Biochemist: Which surface does the nanobody cover on this target, a bacterial cytoplasmic protein or possibly one domain of it?

The target sequence is: MSRTCDSSMHRSRLLASQTAVCYYCFAEFPPSAISEWCDAIGEEQGQTAICPQCSVDAVVGFNGPVDAAWVQAAHQKGFG

The starting nanobody is: QLQLQESGPGLVKPSETLSLTCTVSGGSDIWYYAYWGWIRQPPGKGLEWIGHINYSGIAHYNPSLENRVTISVDTSKNQFSLKLSSVTAADTAVYYCARHTFRYPGDSHRGQGTLVTVSS

Computed backbone of the complex, before any changes:
């Protein structure tokens, strides 16, 4: 499976991924485009990405091709 | 129980503006802490996000559509709306209005959807 992480508490794995995908708005972007993070642990930096397109924290990572069917299904499960 | 209902013309001519309204009923304090949005599904294709707006009028749009789309909110009428200008056959789709809270997982609600056909 090419998906690298779940949609929360994933900063390390997401930043190491080739592509980030928001499964709410379907945006695909490099992890370096992520400028806002939430779910800080204590005084540490935020651990969950906020989508730069839509501001929803439904972001996952992929190495290799993005699995569009998985992304569509995740949207339906979480938002449908 | 919060409910969302799409309304508007089911048939729109090419080059004209598609205009839909979502009427929101039920719930209390529903306008705060949420985005109110539009998503569409062309026949035989996956879902495509159009955009969303918060109660104060701050909107985010899919970049592929943003020069043709406006989403508006009118809390006094319990409504928010979509206008998509200069439509073509490619804009034929089932259109859904939706509400989601700022954080996932959270509360999400979607209307039943309405088919809009762009045709002469």
């Amino acid at each position: 499976m090419s998906r690298t992480c779940d949609s929360s508490m994933h900063r390390s794995r997401l930043l190491a991924s080739q592509t980030a995908v928001c499964y709410y708005c379907f945006a695909e972007f490099p992890p370096s485009a992520i400028s806002e993070w939430c779910d800080a642990i204590g005084e540490e930096q935020g651990q969950t990405a906020i989508c730069p397109q839509c501001s929803v924290d439904a972001v996952v990572g992929f190495n290799g091709p993005v699995d569009a069917a998985w992304v569509q299904a995740a949207h339906q499960k979480g938002f449908g | 129980q919060l409910q969302l209902q799409e309304s508007g013309p089911g048939l729109v001519k090419p080059s004209e503006t598609l205009s839909l309204t979502c009427t929101v009923s039920g719930g209390s304090d529903i306008w705060y802490y949420a985005y109110w949005g539009w998503i569409r599904q062309p026949p035989g294709k996956g879902l495509e996000w159009i955009g969303h707006i918060n109660y104060s009028g701050i909107a985010h749009y899919n970049p592929s559509l943003e020069n043709r789309v406006t989403i508006s909110v009118d809390t006094s009428k319990n409504q928010f709306s979509l206008k998509l200008s200069s439509v073509t056959a490619a804009d034929t789709a089932v259109y859904y209005c939706a509400r989601h809270t700022f954080r996932y997982p959270g509360d999400s609600h979607r209307g039943q959807g309405t088919l809009v056909t762009v045709s002469s």

Structural biologist: It covers target loops around Tyr24, Asp39 and Gln53 to Asp57, the strand residue Phe26, and a helix carrying His75, Gln76 and Phe79. Numbering runs sequentially along each chain, with no antibody scheme. All structures and binding effects here are computed, not measured. Each variant is compared with the parent, the best design so far.

Biochemist: In the binder's CDR3, what does Arg103→Tyr with Tyr104→Arg do?

Structural biologist: Arg103 rests against target Cys38 and forms salt bridges with Asp39 and Asp57. Tyr104 lies against target Tyr23, Gly78 and Phe79, its backbone hydrogen-bonding to Asp57. The swap brings a large predicted loss. The binder has no reliable placement, and neither mutation can be blamed alone.

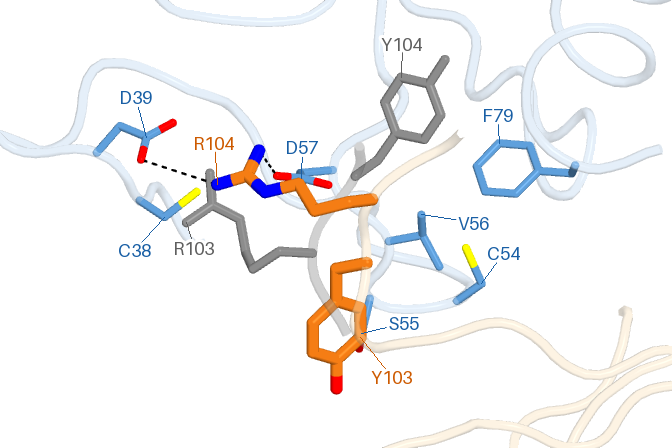
Arg103→Tyr and Tyr104→Arg, with old side chains gray, new ones orange, and target residues including Asp39, Asp57 and Phe79 blue. Here and below, any dashes link polar atoms that lie close in one sampled model; the text follows the consensus of the predictions, so the two can differ.

Biochemist: What about Arg103→His alone, at the residue making those salt bridges?

Structural biologist: Predicted binding is about the same, so the parent stays. Histidine only grazes target Asp57, which suggests that salt bridges from this position are dispensable.

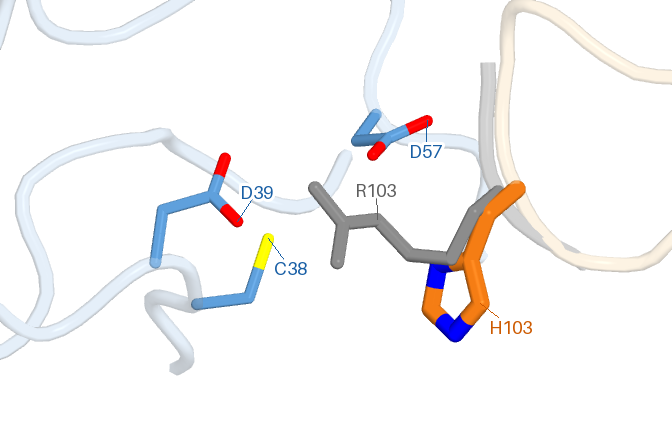
Arg103→His beside target Cys38, Asp39 and Asp57.

Biochemist: And Tyr35→Thr in CDR1?

Structural biologist: Tyr35 only brushes target Cys54 and Ser55. The variant is far less likely to bind, by the model. No dependable pose emerges. Such light contacts don't explain that, though the ring may support neighbouring binder side chains.

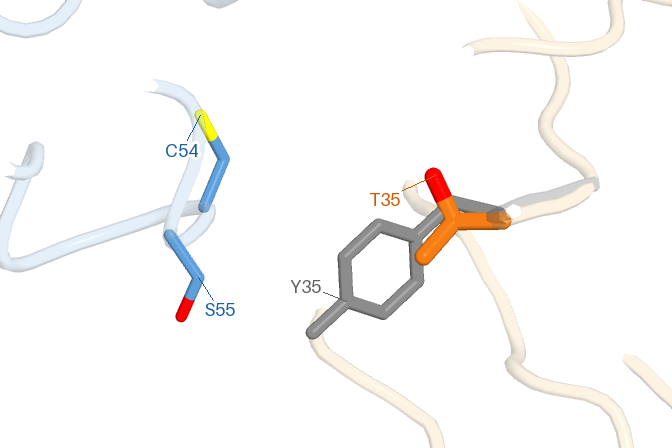
Tyr35→Thr, laid onto the parent's pose, with target Cys54 and Ser55.

Biochemist: How does Thr101→Asp with Tyr104→Arg fare?

Structural biologist: Thr101 has no lasting target contact, while Tyr104 leans on target Tyr23 and the helix end. The pair gives a predicted gain and becomes the parent. Asp101 makes no steady contact either, and Arg104 just reaches target Asp57. Binder His100 gains packing against target Val56 and Phe79, while binder Arg103 loses its salt bridges. CDR3 may settle differently, but the credit can't be divided.

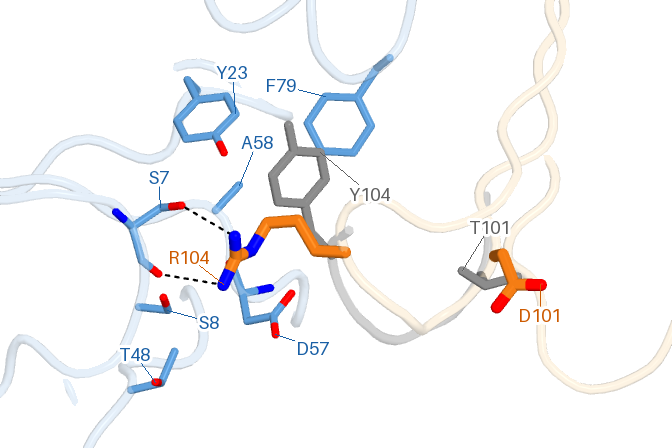
Thr101→Asp and Tyr104→Arg, with target residues including Tyr23, Asp57 and Phe79.

Biochemist: In CDR2, what comes of His60→Asn with Tyr61→Ala?

Structural biologist: His60 sits against target Cys54, and Tyr61 skims Gln53. The modelled interaction gets much weaker. Asn60 still meets Cys54, but Ala61 has no stable contact, and binder His100 stops packing against target Tyr24. Removing two rings may loosen this side of the binder.

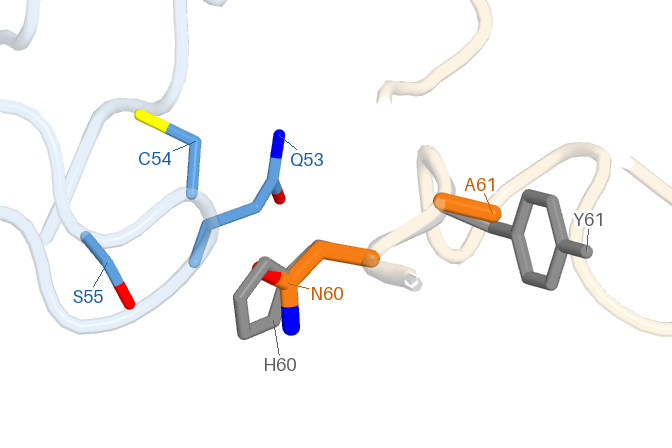
His60→Asn and Tyr61→Ala near target Gln53, Cys54 and Ser55.

Biochemist: What about Tyr35→Phe, where the tyrosine lightly touches target Cys54 and Ser55?

Structural biologist: This is expected to be a stronger binder, and it is carried forward. Phenylalanine makes the same faint contacts, so they don't explain the gain. Taken with threonine, it suggests that the ring matters and the hydroxyl is unhelpful, perhaps because it is costly to bury.

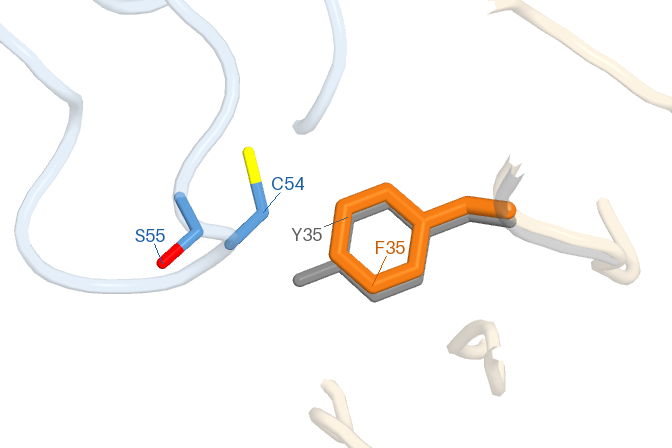
Tyr35→Phe beside target Cys54 and Ser55.

Biochemist: And His100→Phe in CDR3?

Structural biologist: His100 nestles among target Tyr24, Val56 and Phe79, hydrogen-bonding to Tyr24. The variant is predicted to bind much worse. Phenylalanine touches all three but cannot make that bond. Binder Arg104 also loses hydrogen bonds that it makes in this parent to target Ser7 and Asp57, so the larger ring may shift the loop.

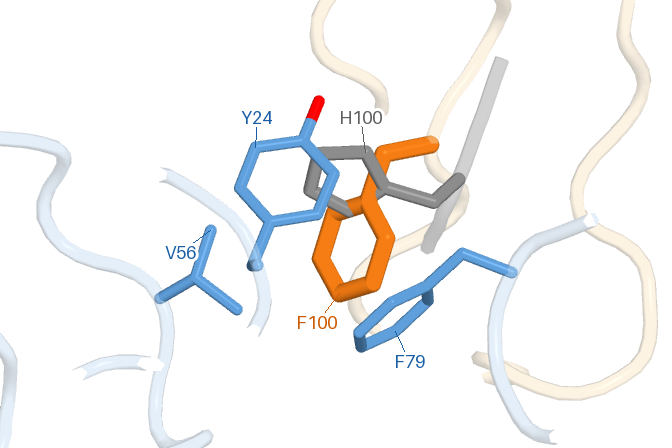
His100→Phe among target Tyr24, Val56 and Phe79.

Biochemist: Suppose His100→Leu comes with Arg104→Tyr?

Structural biologist: His100 has those same three neighbours. Arg104 hydrogen-bonds to target Ser7 and Asp57, forms a salt bridge with Asp57 and lies against Phe79. The predicted loss is large. No convincing complex forms, plausibly because both positions give up their usual polar interactions at once.

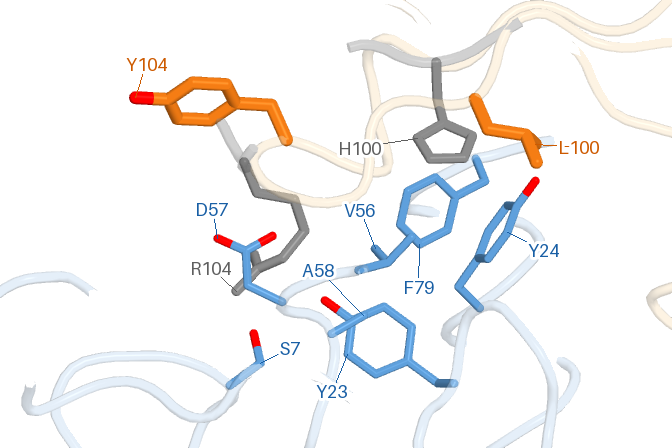
His100→Leu and Arg104→Tyr, laid onto the parent's pose, with target residues including Ser7, Tyr24, Asp57 and Phe79.

Biochemist: What does Arg104→Glu do, at the partner of target Asp57?

Structural biologist: The modelled interaction gets weaker. Glutamate finds no steady partner, and the hydrogen bond to target Tyr24 passes from binder His100 to His52. An acid probably suits this acidic patch poorly, though simply losing arginine may be enough.

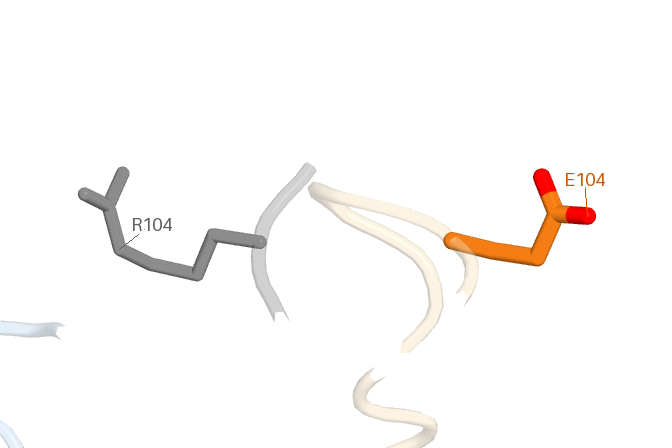
Arg104→Glu, with the parent laid onto the variant's pose.

Biochemist: How about His52→Leu with Ser108→Ile?

Structural biologist: His52, in CDR2, presses on target Cys54 and hydrogen-bonds to its backbone. Ser108, in CDR3, bonds to the backbone of target Gly78 and touches Phe79. By the model, this variant is much less likely to bind. Its placement is uncertain. Neither new side chain can hydrogen-bond, which is a possible cause, but their effects aren't separated.

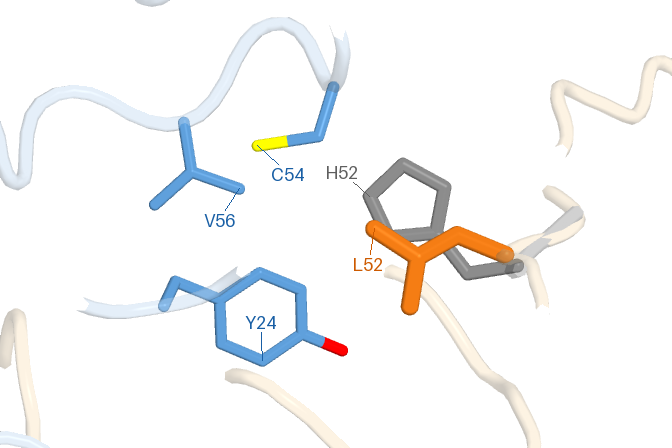
His52→Leu, laid onto the parent's pose, with target Tyr24, Cys54 and Val56.

Biochemist: And His100→Met, at the site between target Tyr24, Val56 and Phe79?

Structural biologist: A far weaker binder is expected. There is no trustworthy pose to inspect, but a flexible hydrophobic chain apparently cannot stand in for a compact polar ring.

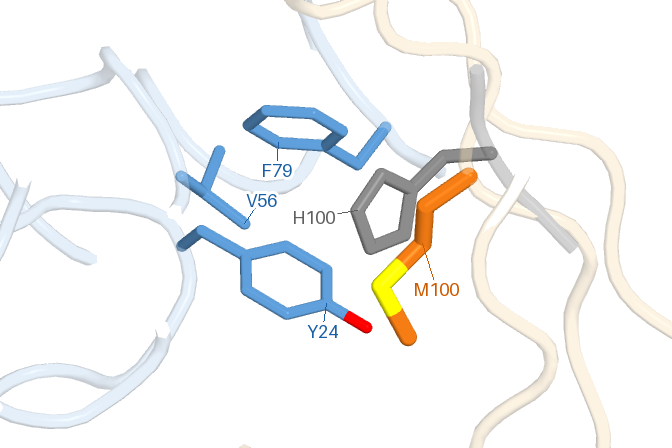
His100→Met, laid onto the parent's pose, with target Tyr24, Val56 and Phe79.

Biochemist: What happens with Arg104→Ser, where arginine reaches target Ser7, Asp57 and Phe79?

Structural biologist: It is predicted to bind worse. Serine holds no lasting contact, binder His100 loses its bond to target Tyr24, and binder Leu47 comes off target His75. Since a neutral residue also loses ground, arginine's reach and positive charge probably both count.

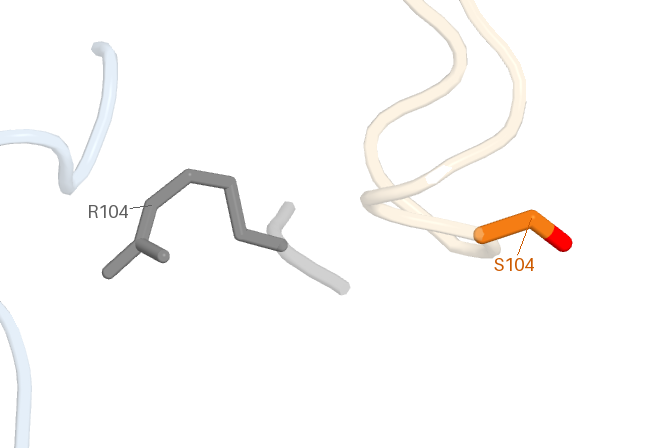
Arg104→Ser, with the parent laid onto the variant's pose.

Biochemist: And Arg103→Tyr by itself?

Structural biologist: In this parent, Arg103 hydrogen-bonds to the backbone of target Ser55 and rests on Asp57. The result is a predicted loss. Tyrosine engages nothing steadily, and the bonds from binder His100 to target Tyr24 and binder Arg104 to target Ser7 disappear. Histidine is tolerated here in the starting design, so tyrosine's bulk may matter more than the missing charge.

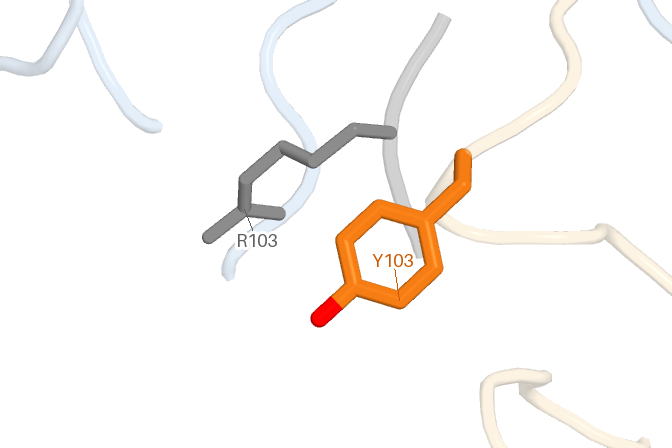
Arg103→Tyr, with the parent laid onto the variant's pose.

Biochemist: What of Ser108→Arg, where serine meets target Gly78 and Phe79?

Structural biologist: The modelled interaction gets far weaker. Arginine lies against both and hydrogen-bonds to the backbone of target Lys77 and Gly78, but binder Arg104 loses hydrogen bonds to target Ser7 and Asp57. The new contacts may come at the expense of the rest of CDR3.

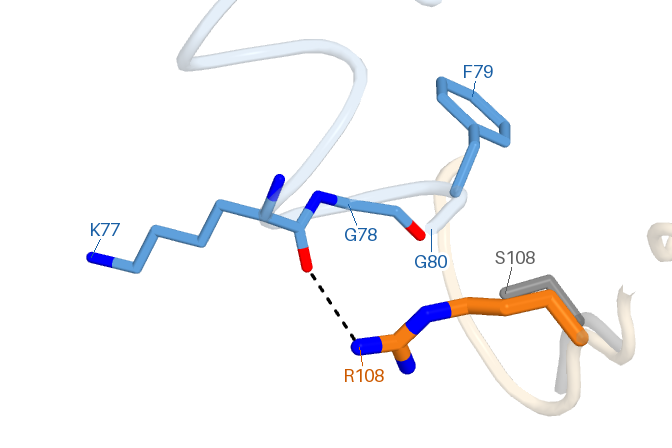
Ser108→Arg beside target Lys77, Gly78, Phe79 and Gly80.

Biochemist: How does His100→Lys do, replacing the ring bonded to target Tyr24?

Structural biologist: It is less likely to bind, by the model, though the drop is smaller than with phenylalanine or methionine. Lysine touches target Tyr24 and Phe79 without the hydrogen bond or the Val56 contact, and binder Arg104 again sheds hydrogen bonds. Polarity may partly compensate for a poorer shape.

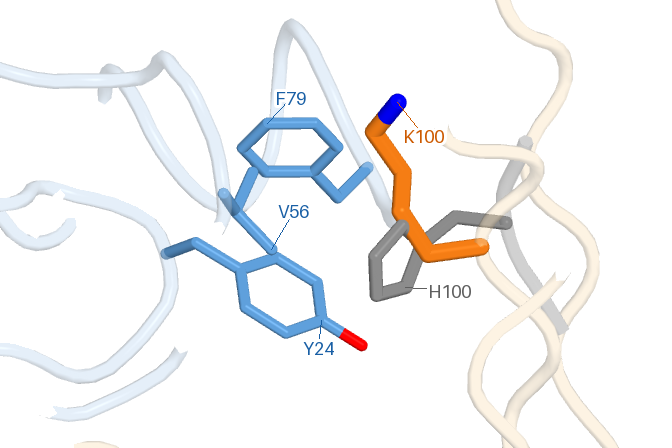
His100→Lys among target Tyr24, Val56 and Phe79.

Biochemist: And Ser108→Lys, at the serine bonded to target Gly78?

Structural biologist: Predicted binding is essentially unchanged, and the parent keeps serine. Lysine lies along target Gly78 and Phe79 without that bond, while binder Trp49 and His52 gain hydrogen bonds to target Tyr24. Unlike arginine here, it leaves binder Arg104's bonds intact, which may be why it is tolerated.

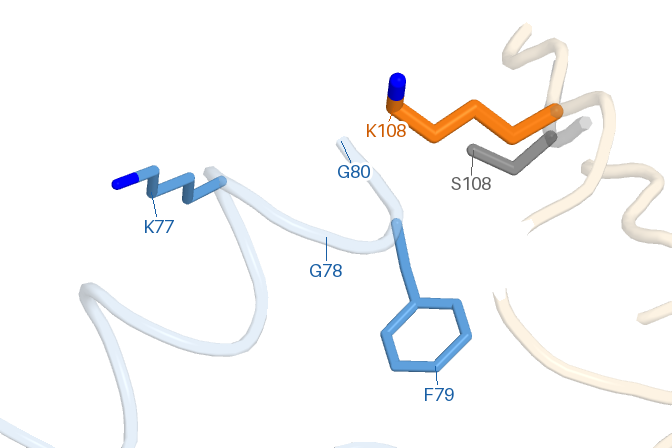
Ser108→Lys beside target Lys77, Gly78, Phe79 and Gly80.

Biochemist: What about His100→Asp together with Arg104→His?

Structural biologist: His100 contacts target Tyr24 and Val56, Arg104 contacts target Ser7 and Asp57, and both meet Phe79. This is expected to be a much weaker binder. It adopts a different pose in which neither new residue keeps a contact, suggesting that CDR3 has lost its footing.

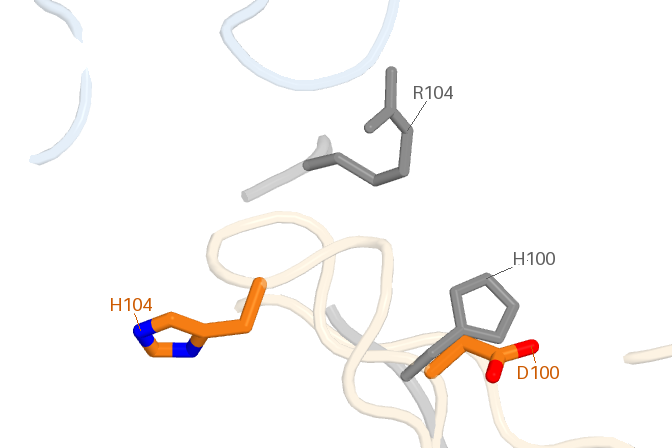
His100→Asp and Arg104→His, with the parent laid onto the variant's pose.

Biochemist: What does Pro105→Gly do?

Structural biologist: Pro105, in CDR3, has no persistent contact with the target. The variant is predicted to bind better and becomes the parent. Glycine has none either, but binder Arg104 gains a salt bridge with target Asp39, and binder Phe35 settles against target Val56. The hydrogen bonds from His100 to target Tyr24 and Arg104 to target Ser7 are lost, so neither seems essential. A freer backbone probably lets arginine reach both aspartates.

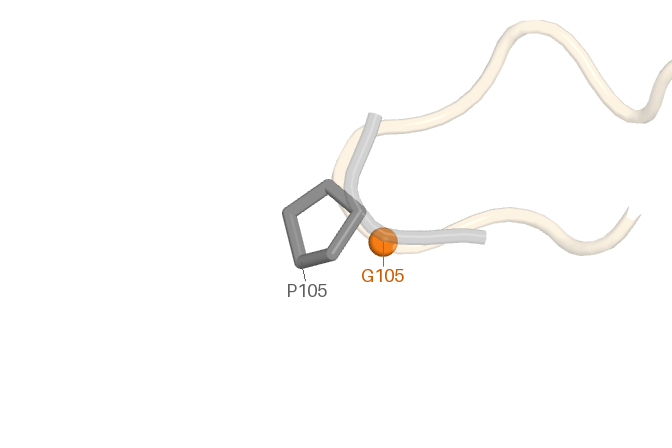
Pro105→Gly in the binder, with no target residue close enough to be drawn.

Biochemist: And Ser108→Phe?

Structural biologist: Ser108 now simply rests against target Phe79. The mutation causes a large predicted loss. The ring contacts target Tyr24 and Phe79, but binder Arg110 loses its hydrogen bonds to target His75 and the Phe79 backbone, and touches Gly80 instead. The ring may be pushing that arginine off the helix.

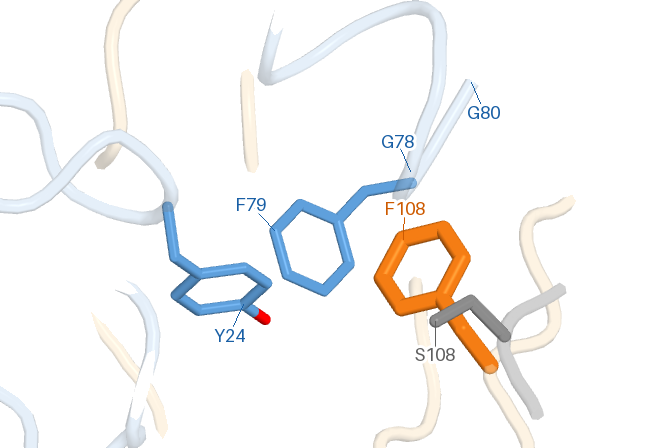
Ser108→Phe with target Tyr24, Gly78, Phe79 and Gly80.

Biochemist: Which design is best overall?

Structural biologist: The one carrying Tyr35→Phe, Thr101→Asp, Tyr104→Arg and Pro105→Gly. It is predicted to bind far better than the start, with a confidently modelled interface.

Its sequence is: QLQLQESGPGLVKPSETLSLTCTVSGGSDIWYYAFWGWIRQPPGKGLEWIGHINYSGIAHYNPSLENRVTISVDTSKNQFSLKLSSVTAADTAVYYCARHDFRRGGDSHRGQGTLVTVSS

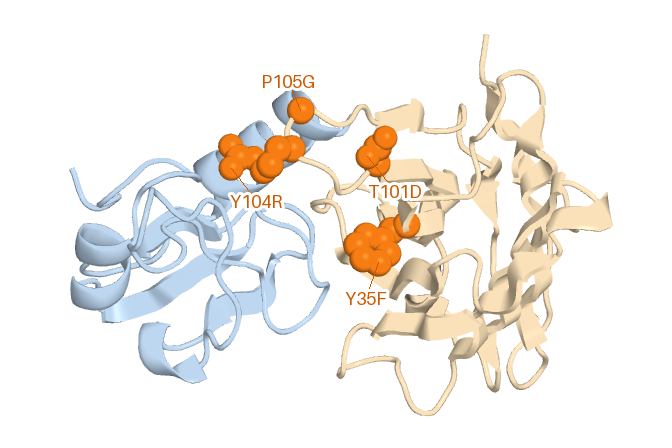
The final complex, with the target pale blue, the binder pale orange, and side chains that differ from the start as orange spheres.

Biochemist: So what does this target want from a binder?

Structural biologist: The predictions favor broad packing with a positive charge beside it. In the binder's framework, Trp49 covers target Tyr24 to Phe26, Gln53 and Cys54, while Leu47 and Arg110 hold the target helix, though no variant tests those three. Binder His52 and His60 meet target Cys54, and the paired mutations that replace either bring large predicted losses.

They also favor phenylalanine at binder position 35 against target Ser55 and Val56, histidine at 100 among target Tyr24, Val56 and Phe79, and arginine at 104 for target Asp39 and Asp57, helped by glycine at 105. Binder Asp101 is carried along, its own contribution unknown. Position 103 accepts arginine or histidine, and 108 serine or lysine, at least in the parents where they are compared.

They argue against threonine at 35, tyrosine at 103, arginine or phenylalanine at 108, and replacing binder His100 or Arg104. An added contact is worth judging by what it costs the neighbouring residues.